# A nanobody against an acidic, leucine-rich helical surface

A surface that mixes exposed leucines with carboxylates poses two chemical problems at once. A binder has to cover the hydrocarbon without stranding the charges away from water or a partner. The target here offered such a surface. It was a Brachyspira protein containing an MgtE magnesium transporter N-terminal domain, and the sequence used may be just one domain of it. No binding was measured at the bench: all structures were computed, and every outcome was a model's prediction.

Target sequence: MLKELLLPEIEDLIEQNQWEDISEILSLWQEAETADLITSIKKNEDKINIFKTLPKEYSIKVFPELVSIDQEHIIESMTDDEKKRIT

Starting binder, a nanobody of 117 residues: EVQLVESGGGLVQPGGSLRLSCAASGGNFSRSMMGWFRQAPGKEREFVAAIVIRLGITAYADSVKGRFTISADNSKNTAYLQMNSLKPEDTAVYYCAKFKGGGGLDWGQGTLVTVSS

Here is the predicted structure of the unmutated complex.
Amino acid sequence: MLKELLLPEIEDLIEQNQWEDISEILSLWQEAETADLITSIKKNEDKINIFKTLPKEYSIKVFPELVSIDQEHIIESMTDDEKKRIT
Amino acid sequence: EVQLVESGGGLVQPGGSLRLSCAASGGNFSRSMMGWFRQAPGKEREFVAAIVIRLGITAYADSVKGRFTISADNSKNTAYLQMNSLKPEDTAVYYCAKFKGGGGLDWGQGTLVTVSS
Repeated sequence: MLKELLLPEIEDLIEQNQWEDISEILSLWQEAETADLITSIKKNEDKINIFKTLPKEYSIKVFPELVSIDQEHIIESMTDDEKKRIT
Repeated sequence: EVQLVESGGGLVQPGGSLRLSCAASGGNFSRSMMGWFRQAPGKEREFVAAIVIRLGITAYADSVKGRFTISADNSKNTAYLQMNSLKPEDTAVYYCAKFKGGGGLDWGQGTLVTVSS
């Protein structure tokens, strides 16, 4: 529901590089809805930027809801310390 | 604790207008996402409109686009729903909601809107 309603606005924020605004919006959503939004983003770079800007405790709950390919791309972008927090 | 109080419901003729208010207390209003939902008799509660207050980003159900406008006034901690060109099918109890983390919603008690000639 929220993904379908707000995806155009989220895509506009991506174009403007407003990652903190996106994080503020998404952190109010159920974690599975945020994962669904990330699935819908076309560029892997944008998926990574969104995920990394999420609050840490929230992102730990979002990560297991992601599809496997998105998990792989996000993991590839992380330091060893970051990986330990989510795996 | 968040408390939400709706007002402005009533009886109006088709084609008429109403403005609903939702006074919010508790929490940080300017950093909130607020919404309006409605429930007609015998139907499920459905989304009407939402606003991300700080950013001014709005979303509307297709059934109300162009007729309803959601807004907020930070100085009064109040969200509004301006309803124009009302139709009998808009008859419902209207609920204010505040989105909280993890997909939860805080709800008001509702205000009845009746559109009838």

Residues are numbered sequentially along each chain, not by an antibody scheme. In the starting model, binder R31 in CDR1 formed a salt bridge with target E24, and R54 in CDR2 paired with target D21 and E24. Also in CDR2, V52 lay against target I25, L55 against D21 and I25, I57 against E9, and A59 against L5 and L6. Framework F47 covered target M1 and L5. In CDR3, F99 met target L2, and G103 made a backbone-to-backbone hydrogen bond with target L28.

Each step mutated the binder and was compared with the baseline, the best design up to that point.

## The glycine run of CDR3

Step 1, G103N, made the nanobody a much better predicted binder. The asparagine had no lasting contact with the target, and position 103 gave up its hydrogen bond to target L28. Binder G101 took over that bond, while F99 gained contact with the same leucine. The benefit therefore seemed to come from a shift in how the loop sat. This design became the baseline.

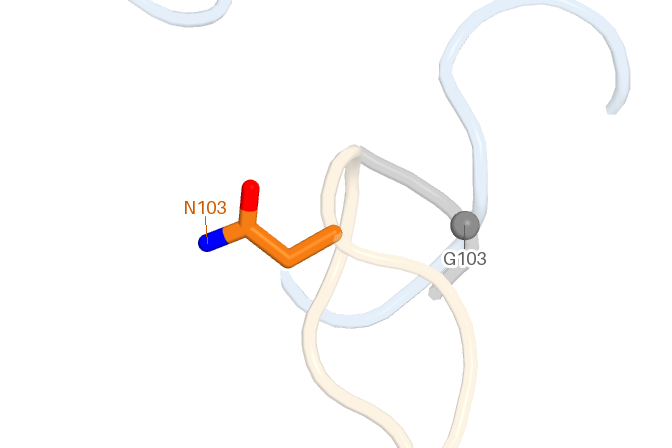
G103N, with the old binder laid onto the new pose and no target residue near enough to draw; close-ups show old side chains in gray, new ones in orange and target residues in blue. Here and below, any dashes link polar atoms that lie close in one sampled model; the text follows the consensus of the predictions, so the two can differ.

Step 2 combined V52T + G101E + G102D, and the modelled interaction became much weaker. The variant had no reliable placement on the target. Threonine put a hydroxyl where valine had met target I25, and two acids replaced the glycines beside target L28, W29 and E31. Charge repulsion or lost loop flexibility could have contributed.

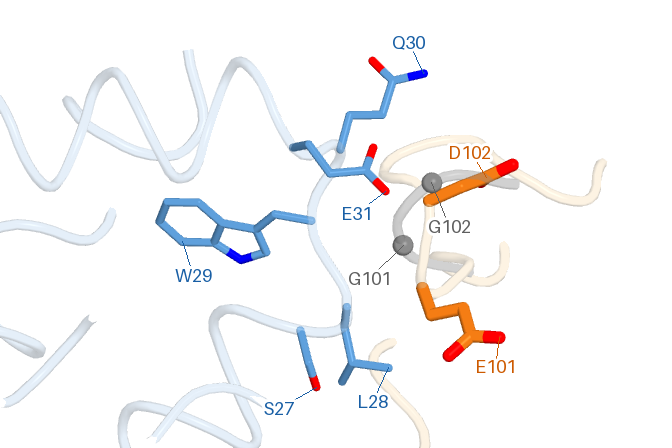
G101E and G102D near target L28, W29 and E31, with the variant laid onto the earlier design's pose.

In step 3, G101E alone left the design far less likely to bind, by the model. No dependable complex emerged. A backbone hydrogen bond needs no particular side chain, but glycine can adopt angles and close approaches that other residues cannot. In this baseline, the bond from position 101 to target L28 may have depended on that freedom.

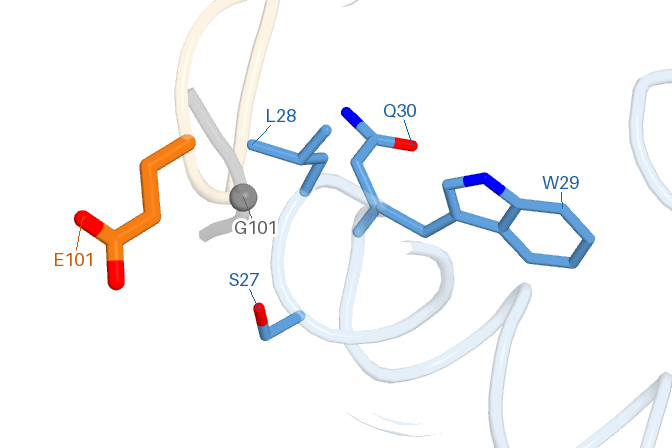
G101E beside target S27, L28, W29 and Q30.

## CDR2 and the leucine surface

With R54S + I57R + F99W + G102Q, step 4 produced a much poorer predicted binder, whose position was unresolved. Serine could not reproduce the salt bridges from R54 to target D21 and E24. Arginine at 57 might have paired with target E9, but no net benefit appeared. The larger ring at 99, against target L2 and L28, and the new side chain at 102 were further possible causes.

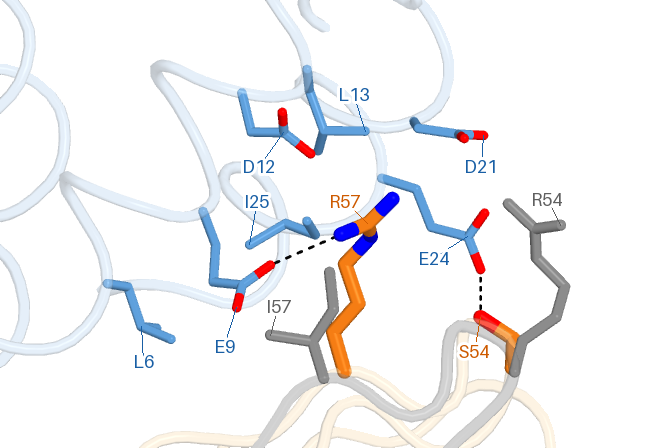
I57R and R54S with target E9, D21, E24 and I25.

Step 5 introduced M33E + G101E + G104Q + L105F, which greatly weakened the modelled interaction and left no convincing pose. Binder M33 had rested on target L2 and L28, an unpromising place for a carboxylate. G104 had only grazed target Q30, and L105 had no regular contact. Because G101E alone had caused such a loss on this baseline, the other mutations could not be judged.

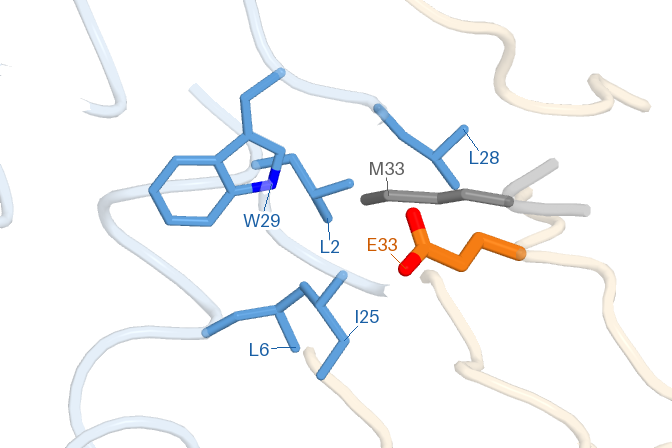
M33E among target L2, L6, I25, L28 and W29.

## Around target E24, L28 and W29

L55F + G101L + G102E, in step 6, made binding much less likely in the model. Phenylalanine brought a broader, stiffer side chain to the spot where L55 had met target D21 and I25. The glycines near target L28 and W29 were replaced too. With no trustworthy pose to inspect, crowding at either site remained a conjecture.

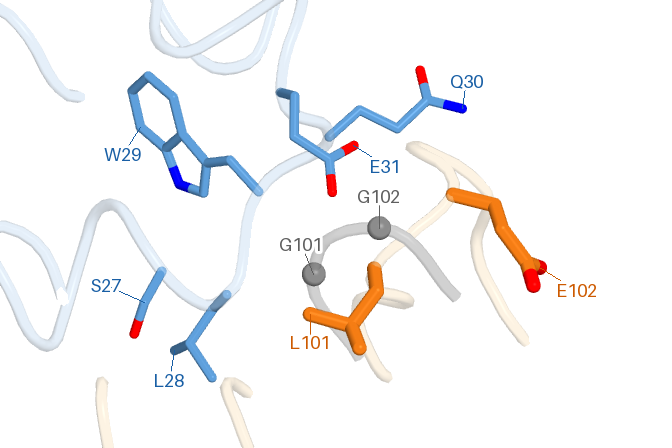
G101L and G102E beside target S27, L28, W29, Q30 and E31.

The variant in step 7, R31K + G101R + G102P + N103G, was a far poorer predicted binder. It had no settled position on the target. Lysine kept the positive charge facing target E24, though with less reach than arginine. Glycine returned at 103, but proline removed the backbone NH at 102 and restricted the loop, which may have hindered its approach to target L28.

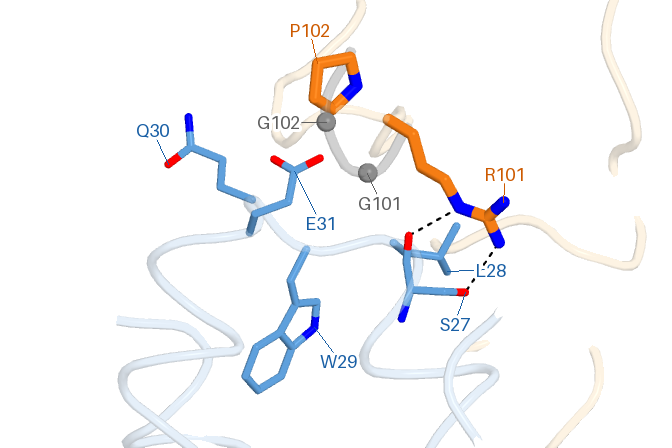
G101R and G102P near target L28, W29 and E31.

After R31N + V52I + F99Y in step 8, the modelled interaction was much weaker and the placement uncertain. Asparagine could not keep the salt bridge to target E24, a plausible cost. The side chain against target I25 also grew, and the ring against target L2 and L28 acquired a hydroxyl. None of these effects was isolated.

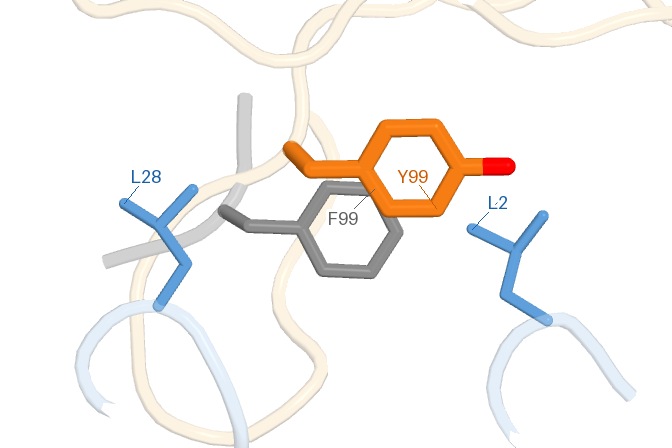
F99Y with target L2 and L28.

## The flanks of the CDR3 contact

Step 9, G101L + G104Y + L105K, left the nanobody far less likely to bind, by the model, with no well-defined complex. Binder positions 104 and 105 had offered little contact to lose, whereas 101 had held the bond to target L28. Its replacement was again a suspect, although tyrosine near target Q30 could also have disturbed the loop.

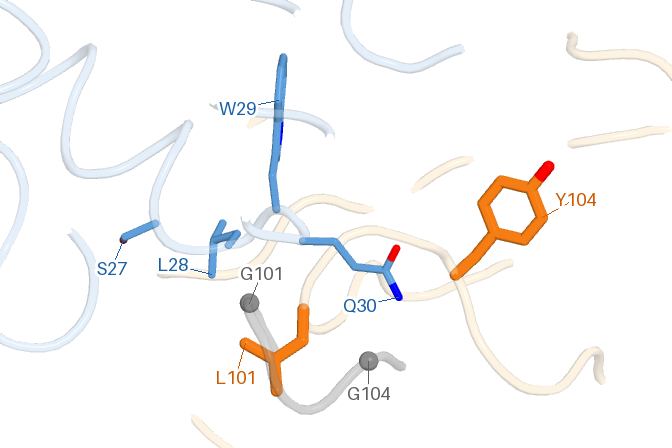
G101L and G104Y near target L28, W29 and Q30.

Step 10 made the single mutation K100R, and the modelled interaction was essentially unchanged. Lysine and arginine each only brushed target L28. The exchange preserved the charge and added no contact, which fitted a peripheral role. The baseline kept lysine.

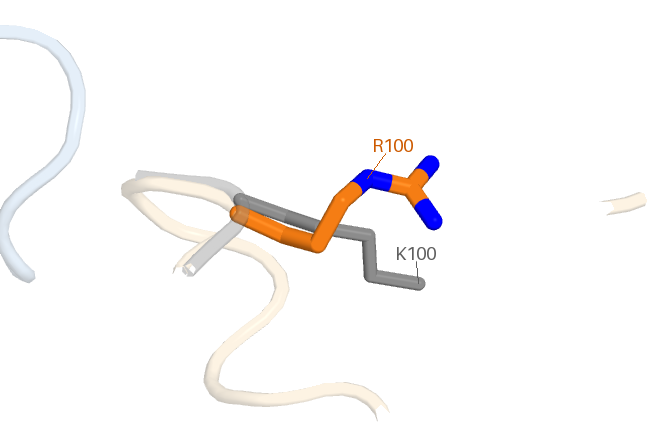
K100R, with no target residue close enough to be drawn.

In step 11, M33Y + I57K + G101F + G102R gave a much poorer predicted binder that the model could not place reliably. Tyrosine replaced a pliable methionine against target L2 and L28, and large side chains replaced the glycines at 101 and 102. Any attraction between the new lysine and target E9 was apparently not enough to compensate.

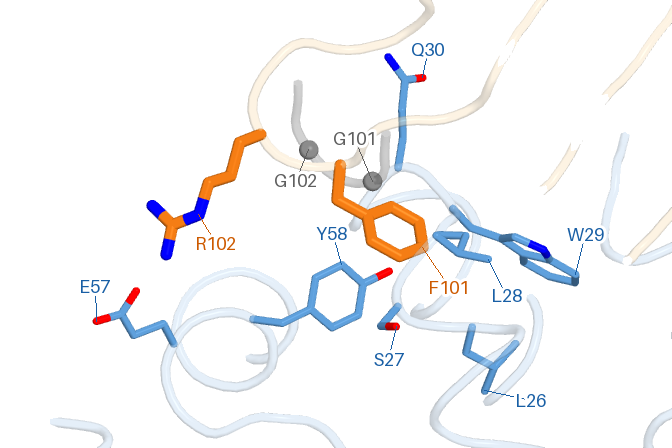
G101F and G102R near target S27, L28, W29 and Y58, with the variant laid onto the earlier design's pose.

G101V by itself, in step 12, sharply weakened the modelled interaction. As with glutamate, no credible pose remained. Valine is uncharged, so repulsion could not explain both results. More probably, the loop arrangement that bonded position 101 to target L28 accommodated side chains poorly there.

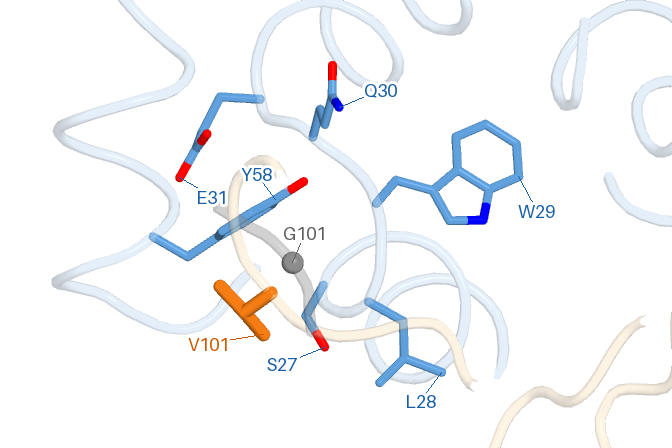
G101V with target S27, L28, W29 and Y58.

## The CDR2 and CDR3 contacts together

Step 13 brought together A50I + V52A + G101E + N103G and yielded a better predicted binder. Binder I50 reached target L6, which A50 had not. Meanwhile A59 lost its contact with that leucine, and A52 only skimmed target I25. In CDR3, the restored G103 recovered the backbone bond to target L28, G102 formed another with target S27, and E101 lay against target Y58.

The glutamate that had been so costly in step 3 was thus accommodated, perhaps because position 101 no longer supplied the backbone bond. No one mutation could be credited, and all four passed into the new baseline.

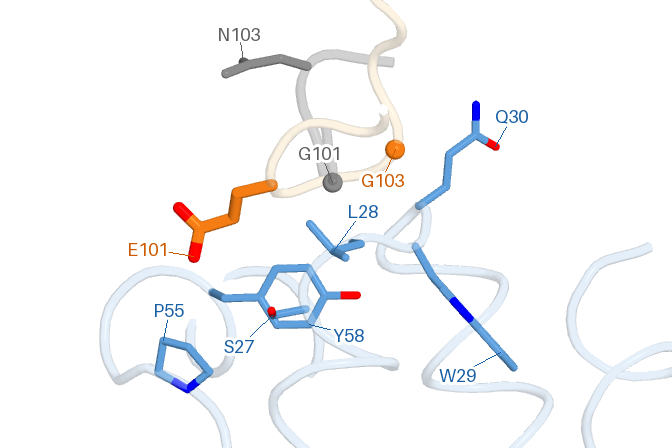
G101E and N103G with target S27, L28, W29 and Y58.

With F99Y in step 14, the design was about as likely to bind as before, by the model. Tyrosine kept the contact with target L2 but lost that with L28, while binder M33 gained contact with target L2. The hydroxyl seemed tolerable here, hinting that the other mutations had mattered more in step 8, though that baseline differed. Phenylalanine was retained.

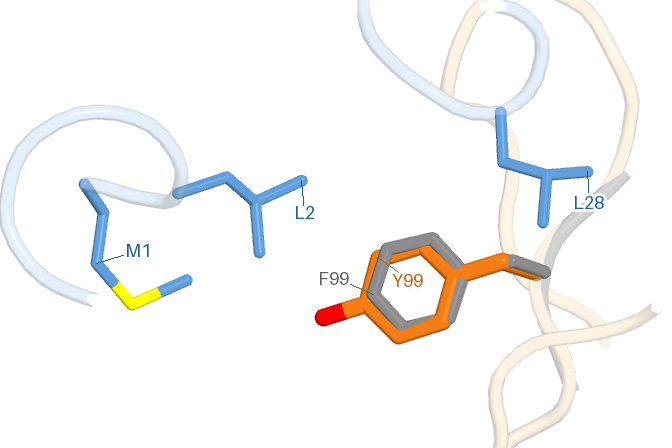
F99Y beside target M1, L2 and L28.

Step 15 applied S30T + L55F + F99P + E101Y, and the modelled interaction grew far weaker. The complex was too uncertain to read contacts from. Proline removed the aromatic ring from target L2 and L28 and constrained the base of CDR3, a likely cost. Larger residues facing target I25 and Y58 may have added to it, while binder S30 had made only glancing contact with target E24.

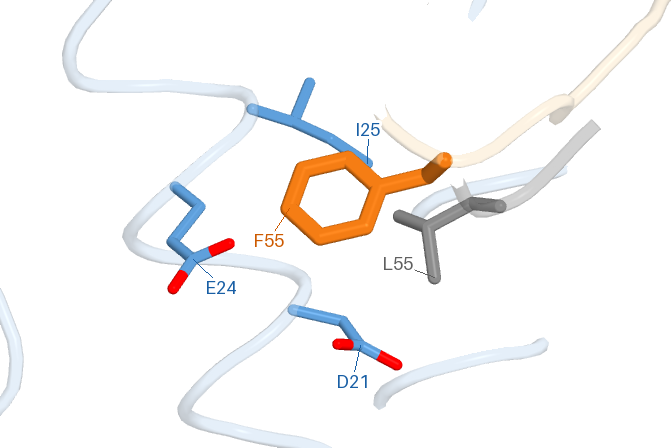
L55F with target D21, E24 and I25.

## CDR1 and its neighbouring loops

R31K + G102N + G103R, in step 16, made a poorer predicted binder. Binder K31 still lay against target E24 but no longer formed the salt bridge. N102 lost the backbone bond to target S27, and R103 lost the bond to L28, merely brushing that residue and Q30. These losses together could explain the decline, and unlike in step 1, no replacement bond appeared.

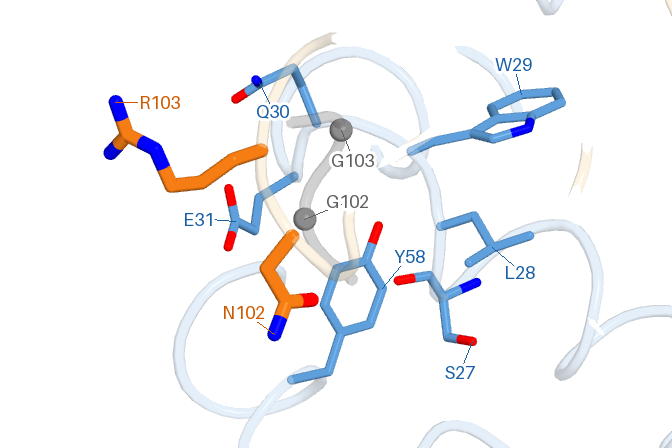
G103R and G102N near target S27, L28, W29 and Q30.

In step 17, N28T + S32T + G56R strengthened the modelled interaction. Binder positions 28 and 56 had no persistent target contact before or after, and T32 grazed target L28 just as serine had. The contacts did not explain the gain. Altered loop preferences or added positive charge near an acidic target were possibilities only. The three mutations were carried forward.

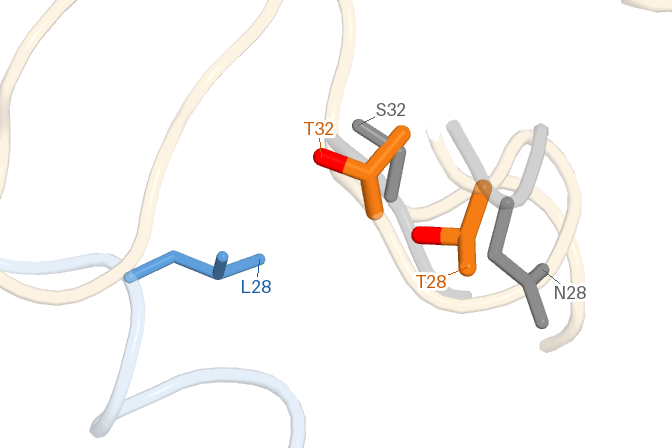
S32T and N28T in the binder, with target L28.

Step 18, R31A + I50T + F99R, made the design much less likely to bind, by the model, and left it without a reliable pose. Alanine removed the charge paired with target E24, threonine offered less hydrocarbon to target L6, and arginine placed a charge against target L2 and L28. Each was a plausible mismatch, but their shares could not be separated.

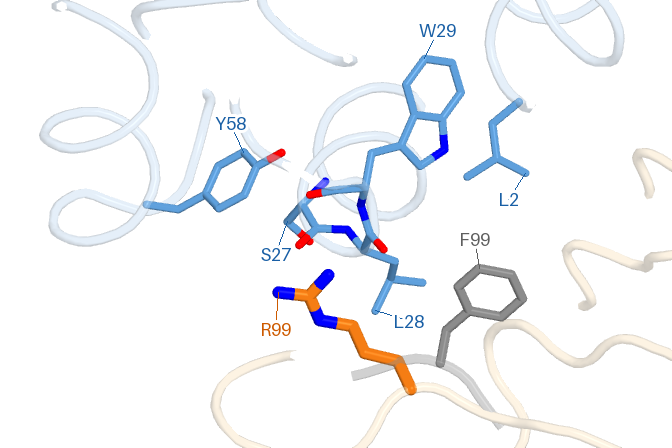
F99R near target L2 and L28, with the variant laid onto the earlier design's pose.

## The assembled interface

The best design was the one from step 17, a far better predicted binder than the start, with a confidently modelled interface. It differed from the starting nanobody by N28T + S32T + A50I + V52A + G56R + G101E.

Its sequence: EVQLVESGGGLVQPGGSLRLSCAASGGTFSRTMMGWFRQAPGKEREFVAIIAIRLRITAYADSVKGRFTISADNSKNTAYLQMNSLKPEDTAVYYCAKFKEGGGLDWGQGTLVTVSS

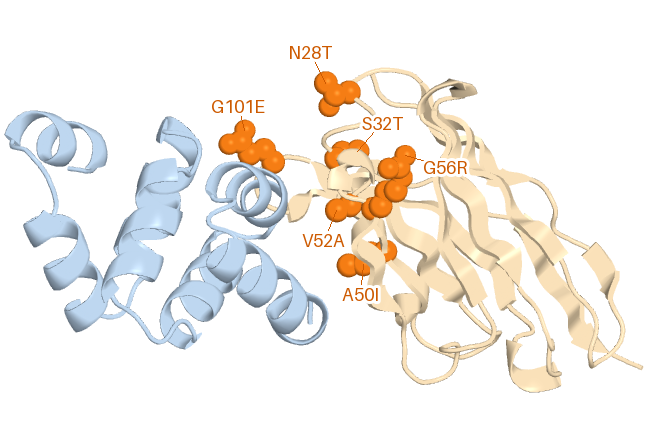
The whole final complex, with the target in pale blue, the binder in pale orange and side chains that differ from the start as orange spheres.

The predictions favored arginines at binder positions 31 and 54, paired with target E24 and, for R54, also D21. They favored nonpolar cover for the target's hydrophobic surface: F47 on M1 and L5, A59 on L5, I50 on L6, L55 on I25, M33 on L28, and F99 on L2 and L28. Binder I57 lay against target E9, and tyrosine served about as well as phenylalanine at 99.

In CDR3, the favored arrangement had glycines at 102 and 103 bonded to the backbone of target S27 and L28, with E101 against target Y58. The changes to avoid were side chains at 101 while it supplied the backbone bond and, more tentatively, since they came only in combinations, loss of either arginine, charges against the leucines, and proline in CDR3. What the model accepted in this loop depended on which residue bonded to target L28.